# Side-chain swaps in a nanobody against a STAS domain-containing protein

The target was a STAS domain-containing protein from Ignavibacteriota: MPEIKKSYKESDSIKSVVLEINEDNLGLNQFTLLNDAVKEEISGGIKSVHLDLSGLNTINSSGLGILISCLKSAKNSNAELKLLNCNEKILSILKLTKLDKVFDL

The starting nanobody, numbered sequentially along its chain, was: QVQLQESGGGLVQPGGSLRLSCAASGLTSGILIISWYRQAPGKERELVATTLSEVDVSQYADSVKGRFTISRDNAKNTVSLQMNSLKPEDTAVYYCNLVLIGAYSISEYWGQGTQVTVSS

Predicted starting complex, target first:
């Protein structure tokens, strides 16, 4: 089972993390691990979470729901959430659902 | 079946205000992305504002930032667009758009539109 890779940095006294998904597709379990990791990092004081999606080939409705859950967790704690490295297929899906505007892409 | 009904359009003088509402019925479980679009005569339909059902996040077109506010009333299944400091260039048909993200499907719905006219 691949793990979520975490990279930490601090800039201008803002602690941030990059969470990398090392899977080429999405199952519910992989996104559940991501959502739990986001919640854990925010509870630990992280104020900026970047989700690196470079490992994903595609995303379905369940995966979109989990990304929105991650955004909700961040907003509820006044933390920022950003999506990085979406491929063309994922960007097209985000645009069709208007989530590109929601995630400011 | 999902139905969207816009209301609140009308004629208003420059500098005035209007509040648009979009009532949704027939919704199934899921996450909603709700948007307002507008289309002026001879122009393409353009995005005005977007919000989500699950997260307090809203995005606005640059031309309306600071003047328009999108809001939701989950108890009434309505989304509103408060439009202040209206200008003649805001004249358009305004459309409610809803994207429903369910467990196994993604669906998009449009309302029939409500006319906003800003003129002396």
């Amino acid at each position: 089972m691949p793990e979520i890779k975490k990279s930490y940095k601090e800039s201008d006294s803002i602690k941030s993390v990059v969470l990398e998904i090392n899977e080429d597709n999405l199952g519910l379990n992989q996104f559940t691990l991501l959502n739990d990791a986001v919640k854990e990092e925010i509870s630990g004081g992280i104020k900026s979470v970047h989700l690196d999606l470079s490992g994903l080939n595609t995303i379905n409705s369940s995966g979109l729901g989990i990304l929105i859950s991650c955004l909700k967790s961040a907003k509820n704690s006044n933390a920022e959430l950003k999506l990085l490295n979406c491929n063309e297929k994922i960007l097209s899906i985000l645009k069709l659902t208007k989530l590109d505007k929601v995630f400011d892409l | 079946q999902v139905q969207l009904q816009e209301s609140g359009g009308g004629l208003v003088q420059p500098g005035g205000s209007l509040r648009l509402s979009c009532a949704a019925s027939g919704l199934t479980s899921g996450i909603l992305i709700i948007s307002w679009y507008r289309q002026a005569p001879g122009k393409e339909r353009e995005l005005v504002a977007t919000t989500l059902s699950e997260v307090d996040v809203s995005q606005y077109a640059d031309s309306v930032k600071g003047r328009f506010t999108i809001s939701r009333d989950n108890a009434k299944n309505t989304v509103s667009l408060q439009m202040n400091s209206l200008k003649p260039e805001d004249t358009a048909v305004y459309y409610c758009n809803l994207v429903l993200i369910g467990a196994y499907s993604i669906s998009e719905y449009w309302g029939q539109g409500t006319q906003v006219t800003v003129s002396s």

All structures and outcomes here came from computation, not from laboratory measurement.

## Q59E + V99M

Q59E + V99M ranked far worse than the starting design, which remained the parent. In the parent, Q59 in CDR2 had grazed target K101, V102 and D104, while V99 in CDR3 had rested on target T97. The mutant could not be placed reliably on the target, so its contacts offered no way to apportion the loss.

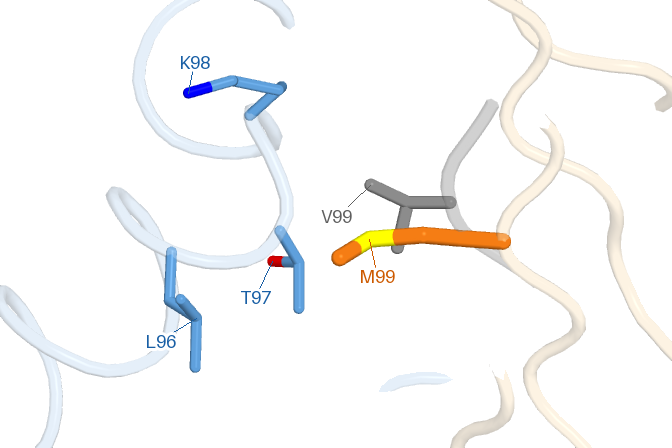
V99M beside target L96, T97 and K98, with the old side chain gray, the new one orange and target residues blue. In every panel, a dashed line is a polar contact in that particular model; a bond that most other predictions lack is treated as absent in the text.

## I33V + A103P

I33V + A103P was predicted to stabilize the complex and became the parent. The smaller valine in CDR1 still lay against target K98 and L99, and the CDR3 proline kept the backbone hydrogen bonds to target S61 and S62. Proline may have stiffened the loop, but the unchanged contacts did not explain the gain.

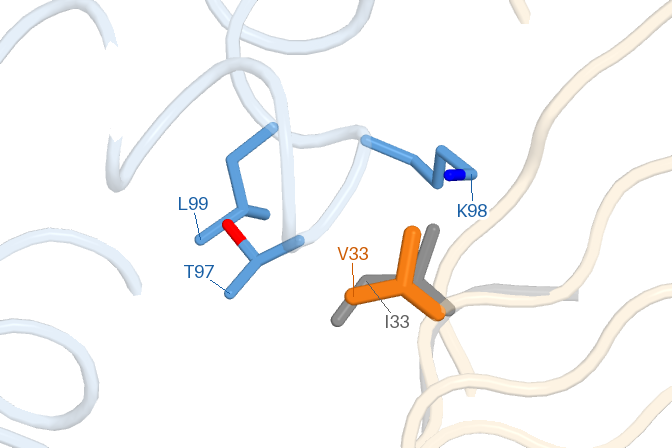
I33V beside target T97, K98 and L99.

## V33D + P103G

With V33D + P103G, computed binding went down sharply, and the parent was kept. No dependable binding geometry emerged. Aspartate put a charge where valine had packed against target K98 and L99, while glycine probably loosened the backbone that had bonded to target S61 and S62. Either could have been costly.

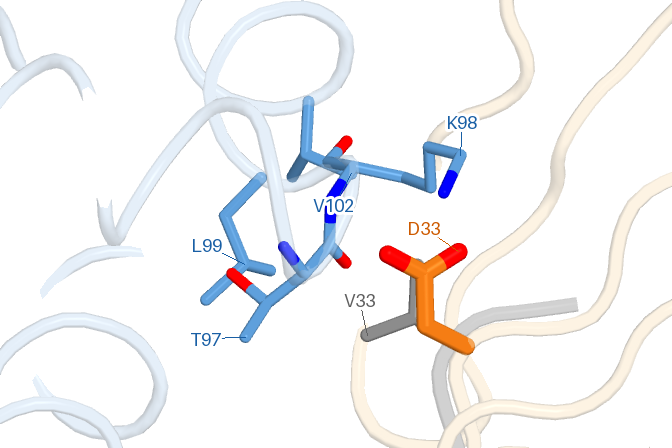
V33D beside target T97, K98, L99 and V102.

## G102R + E108M

The CDR3 pair G102R + E108M underperformed in silico and was dropped. R102 retained the backbone hydrogen bond to target S61, but M108 replaced a salt bridge to target K98 with simple packing. Framework Y37 gained a hydrogen bond to that lysine, and binder I101 lost its packing against target S61. Neither swap could be blamed individually.

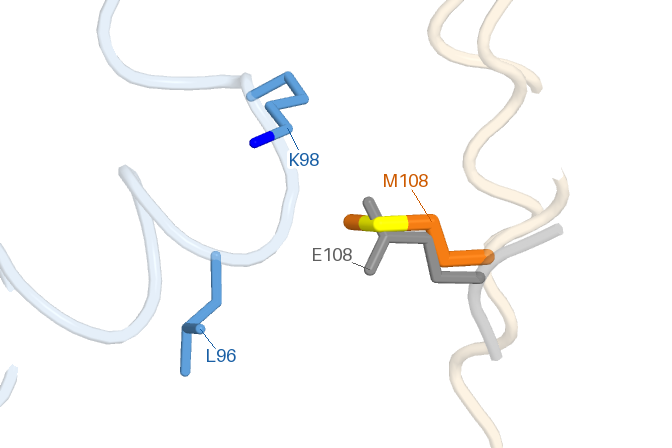
E108M beside target L96 and K98.

## L52I + V55I

L52I + V55I was predicted to strengthen binding, and both CDR2 swaps were carried forward. Where L52 had packed only against target V102, I52 also reached target I68, and I55 kept valine's contacts with target L71, K72 and K75. Binder T50 and V57 settled against target K101 and V102, respectively, although P103 lost its bond to target S62. Together, the isoleucines plausibly fitted this helical surface more closely.

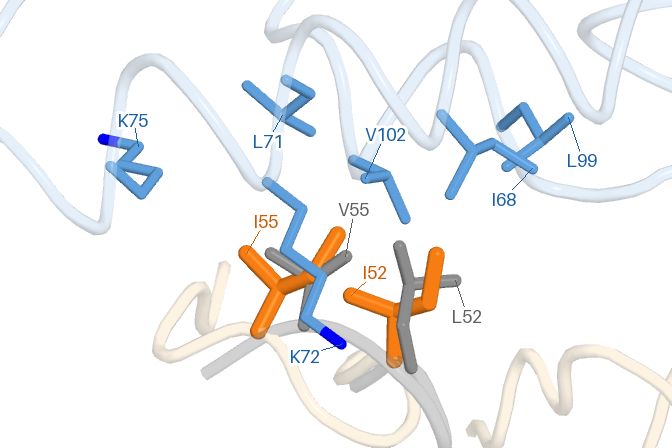
V55I and L52I among target I68, L71, K72, K75, L99 and V102.

## S29P + E54D

S29P + E54D left computed binding essentially unchanged, so the parent stood. Position 29 in CDR1 made no lasting target contact as either residue. In CDR2, the shorter aspartate gave up the salt bridge to target K72, and Q59 slipped off target K101. The neutral result suggested that this salt bridge contributed little.

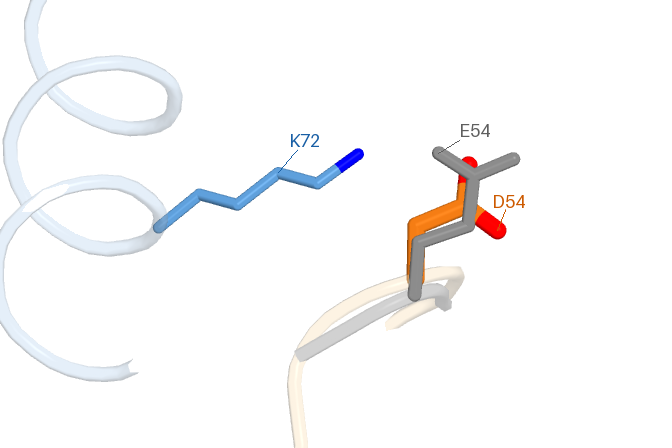
E54D beside target K72.

## S35D + V57L + Y104E + I106L

S35D + V57L + Y104E + I106L ranked far worse and was discarded. In the parent, V57 in CDR2 had leaned on target K75 and V102, and I106 in CDR3 on target S61 and T97. S35 in CDR1 had only brushed target K98, as Y104 in CDR3 had target S61. The mutant's placement was uncertain, leaving both the added charges and the altered branching as possible causes.

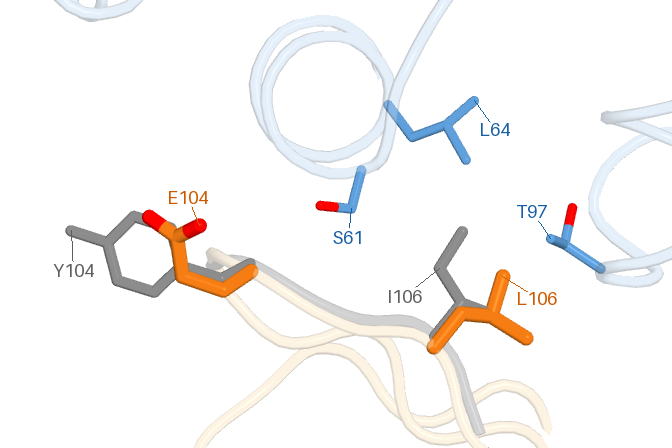
I106L and Y104E, laid onto the parent's pose, beside target S61, L64 and T97.

## I55F + V57P + I101V + S105G

I55F + V57P + I101V + S105G was predicted to destabilize the complex severely and was not kept. The parent's I55 and V57 had together covered target L71, K72, K75 and V102. In CDR3, I101 had met target L99, and S105 had skimmed target S61. The swaps may have disturbed both loops, but no trustworthy model of the complex was obtained.

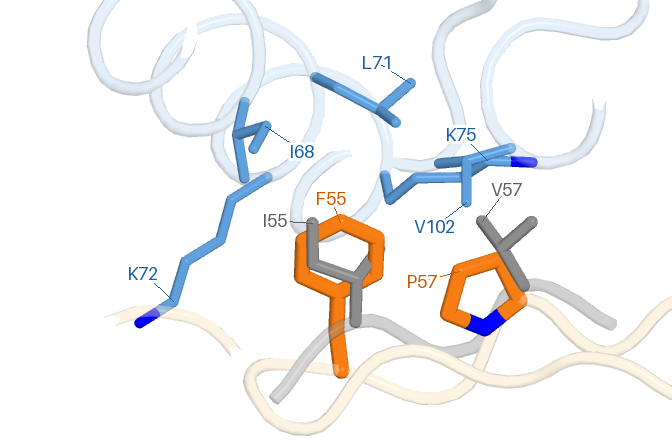
I55F and V57P among target I68, L71, K72, K75 and V102.

## V57Q

V57Q was predicted to weaken binding, and valine stayed. Glutamine still lay against target K75 and formed hydrogen bonds to it and to the backbone of target V102, while binder P103 regained its bond to target S62. However, packing against target V102 disappeared, as did that of binder T50 against target K101. The new bonds apparently did not repay the lost packing and the cost of taking an amide out of water.

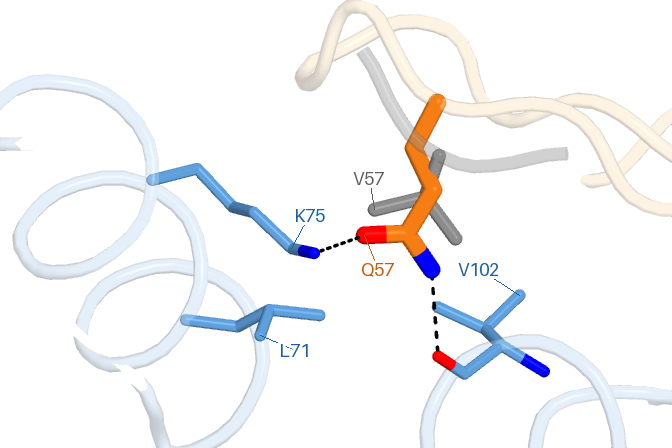
V57Q beside target L71, K75 and V102.

## I101V + Y104F

I101V + Y104F ranked worse, leaving the parent in place. Shortening binder residue 101 removed its packing against target L99 and left only glancing contact with target S61 and L64. Binder residue 104 hardly touched target S61 with or without its hydroxyl. Lost nonpolar contact seemed the likelier cause, though the swaps were not separated.

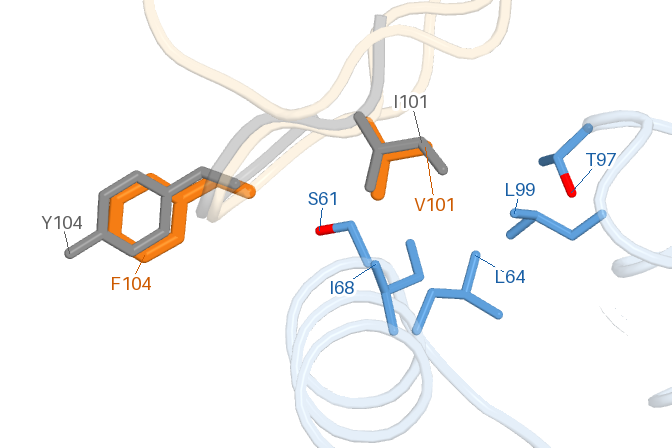
I101V and Y104F among target S61, L64, I68, T97 and L99.

## T50V + V57I + G102T + E108M

T50V + V57I + G102T + E108M outperformed the parent in silico and replaced it. In CDR2, V50 stayed against target K101, while I57 kept target K75 and shifted from target V102 to L71. In CDR3, T102 turned a faint contact with target S61 into a backbone hydrogen bond, and M108 traded the salt bridge with target K98 for packing against target L96.

Binder Y37 gained a hydrogen bond to target K98, E54 gained packing with target K72 and I101 with target L64, and I106 left target T97. Broader nonpolar coverage may have helped. E108M had also appeared in a losing mutant, so its own contribution remained unclear.

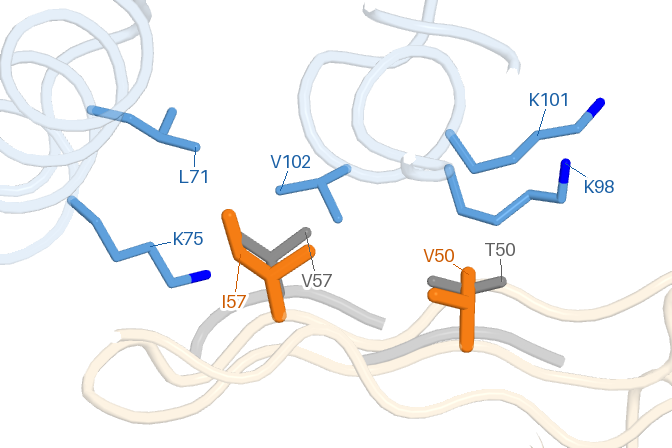
V57I and T50V among target L71, K75, K98, K101 and V102.

## I101W + M108F

Computed binding went down steeply with I101W + M108F, and neither swap was retained. Tryptophan spread from target L64 onto S61 and L99, and phenylalanine remained against target L96. Binder S105 lost its backbone hydrogen bond to target S61, and I106 moved from target L64 to T97. The rings may have displaced CDR3 even as they added contact.

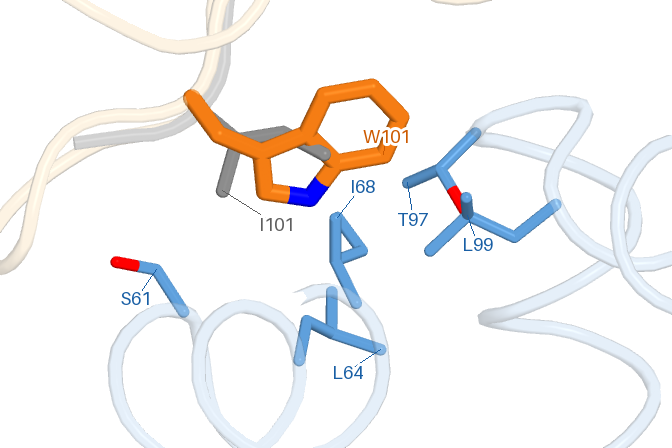
I101W among target S61, L64, I68, T97 and L99.

## I55W

I55W ranked far worse, so isoleucine remained. Tryptophan kept contact with target K72 but left target L71 and K75 for I68. Neighboring binder E54 lost both its packing and its salt bridge with target K72. The indole was probably too large for the site that isoleucine had filled.

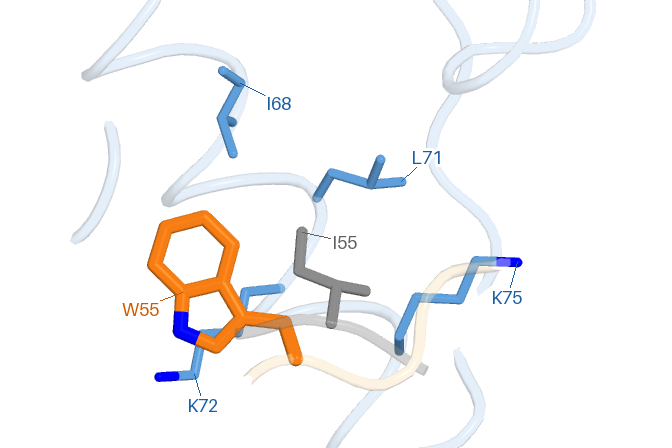
I55W beside target I68, L71, K72 and K75.

## E54V

E54V was predicted to strengthen binding and became the parent. Glutamate had packed against target K72 and paired with its charge, whereas valine only grazed target I68 and K72. Binder I101 also lost its packing with target L64. These contacts did not account for the gain, but the result agreed with the E54D mutant in suggesting a dispensable salt bridge.

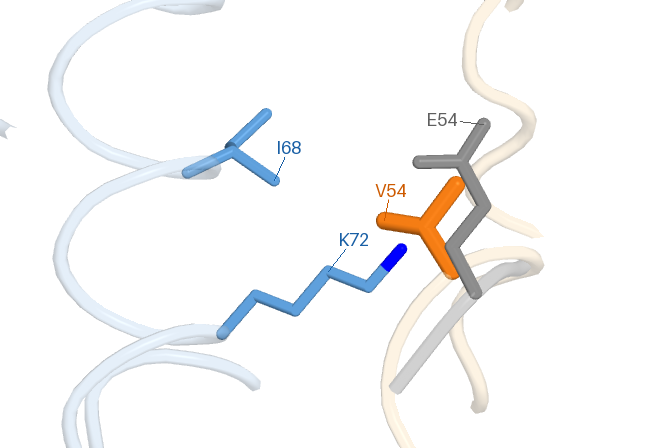
E54V beside target I68 and K72.

## D56P + S105D

D56P + S105D underperformed in silico and was set aside. Proline removed a marginal CDR2 contact with target K75, while D105 preserved the backbone hydrogen bond to target S61. Such small contact changes left the loss unexplained, though backbone strain or a poorly placed charge was possible.

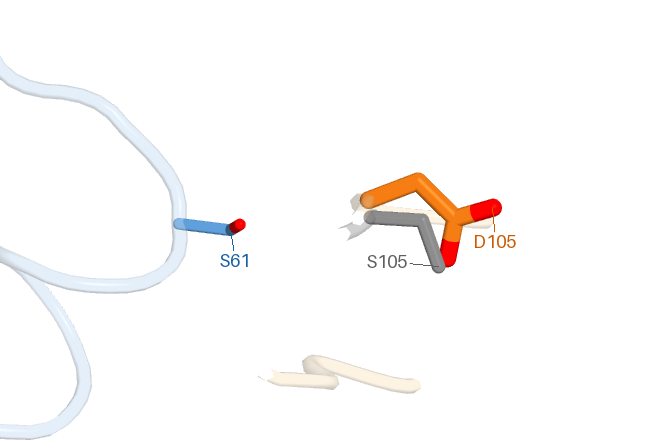
S105D beside target S61.

## I55L + I101S

I55L + I101S was predicted to weaken binding greatly, and the parent was retained. I55 had sat against target L71, K72 and K75, and I101 had lightly touched target S61, L64, I68 and L99. The mutant found no convincing position on the target. Leucine's different branching, serine's polarity near a nonpolar patch, or both could have been responsible.

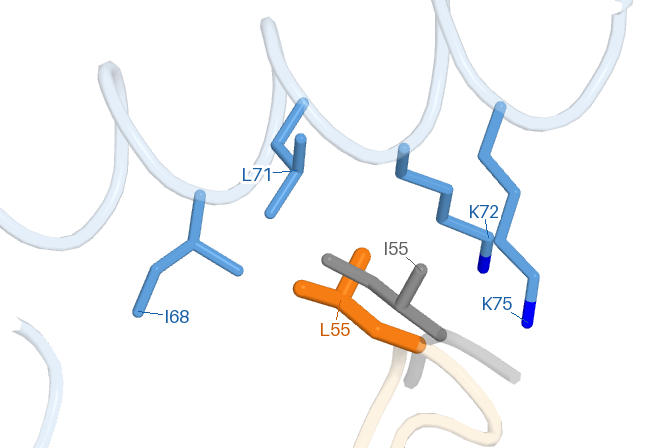
I55L beside target I68, L71, K72 and K75.

## The final design

The best design carried I33V + T50V + L52I + E54V + V55I + V57I + G102T + A103P + E108M. It ranked far better than the start, with a confidently predicted interface.

Its sequence was: QVQLQESGGGLVQPGGSLRLSCAASGLTSGILVISWYRQAPGKERELVAVTISVIDISQYADSVKGRFTISRDNAKNTVSLQMNSLKPEDTAVYYCNLVLITPYSISMYWGQGTQVTVSS

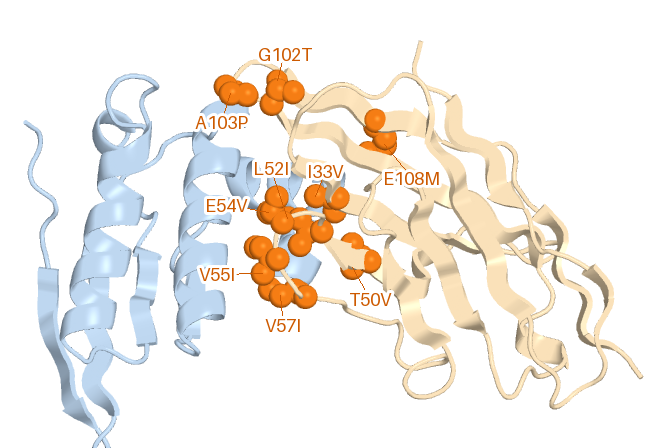
The final complex, with the target pale blue, the binder pale orange and side chains that differ from the start as orange spheres.

## What the target wanted from a binder

The predictions favored compact, beta-branched nonpolar side chains in CDR2. Binder I52, I55 and I57 covered the helical surface formed by target I68, L71, K72, K75 and V102, with V50 against target K101. At binder position 54, valine was preferred to a salt-bridging glutamate. Binder I31 and V33 extended the packing across target I68, K98 and L99, and framework Y37 hydrogen-bonded to target K98.

In CDR3, the favored arrangement held target S61 through the backbones of T102, P103 and S105, with nonpolar V99 and M108 against target T97 and L96. Every mutant that replaced binder I101 ranked lower, although each carried other swaps.

The predictions disfavored tryptophan at binder position 55 and glutamine at 57. With less certainty, because the swaps came in groups, they also argued against new acidic residues at the interface, aromatic bulk at binder positions 101 and 108, and proline in CDR2.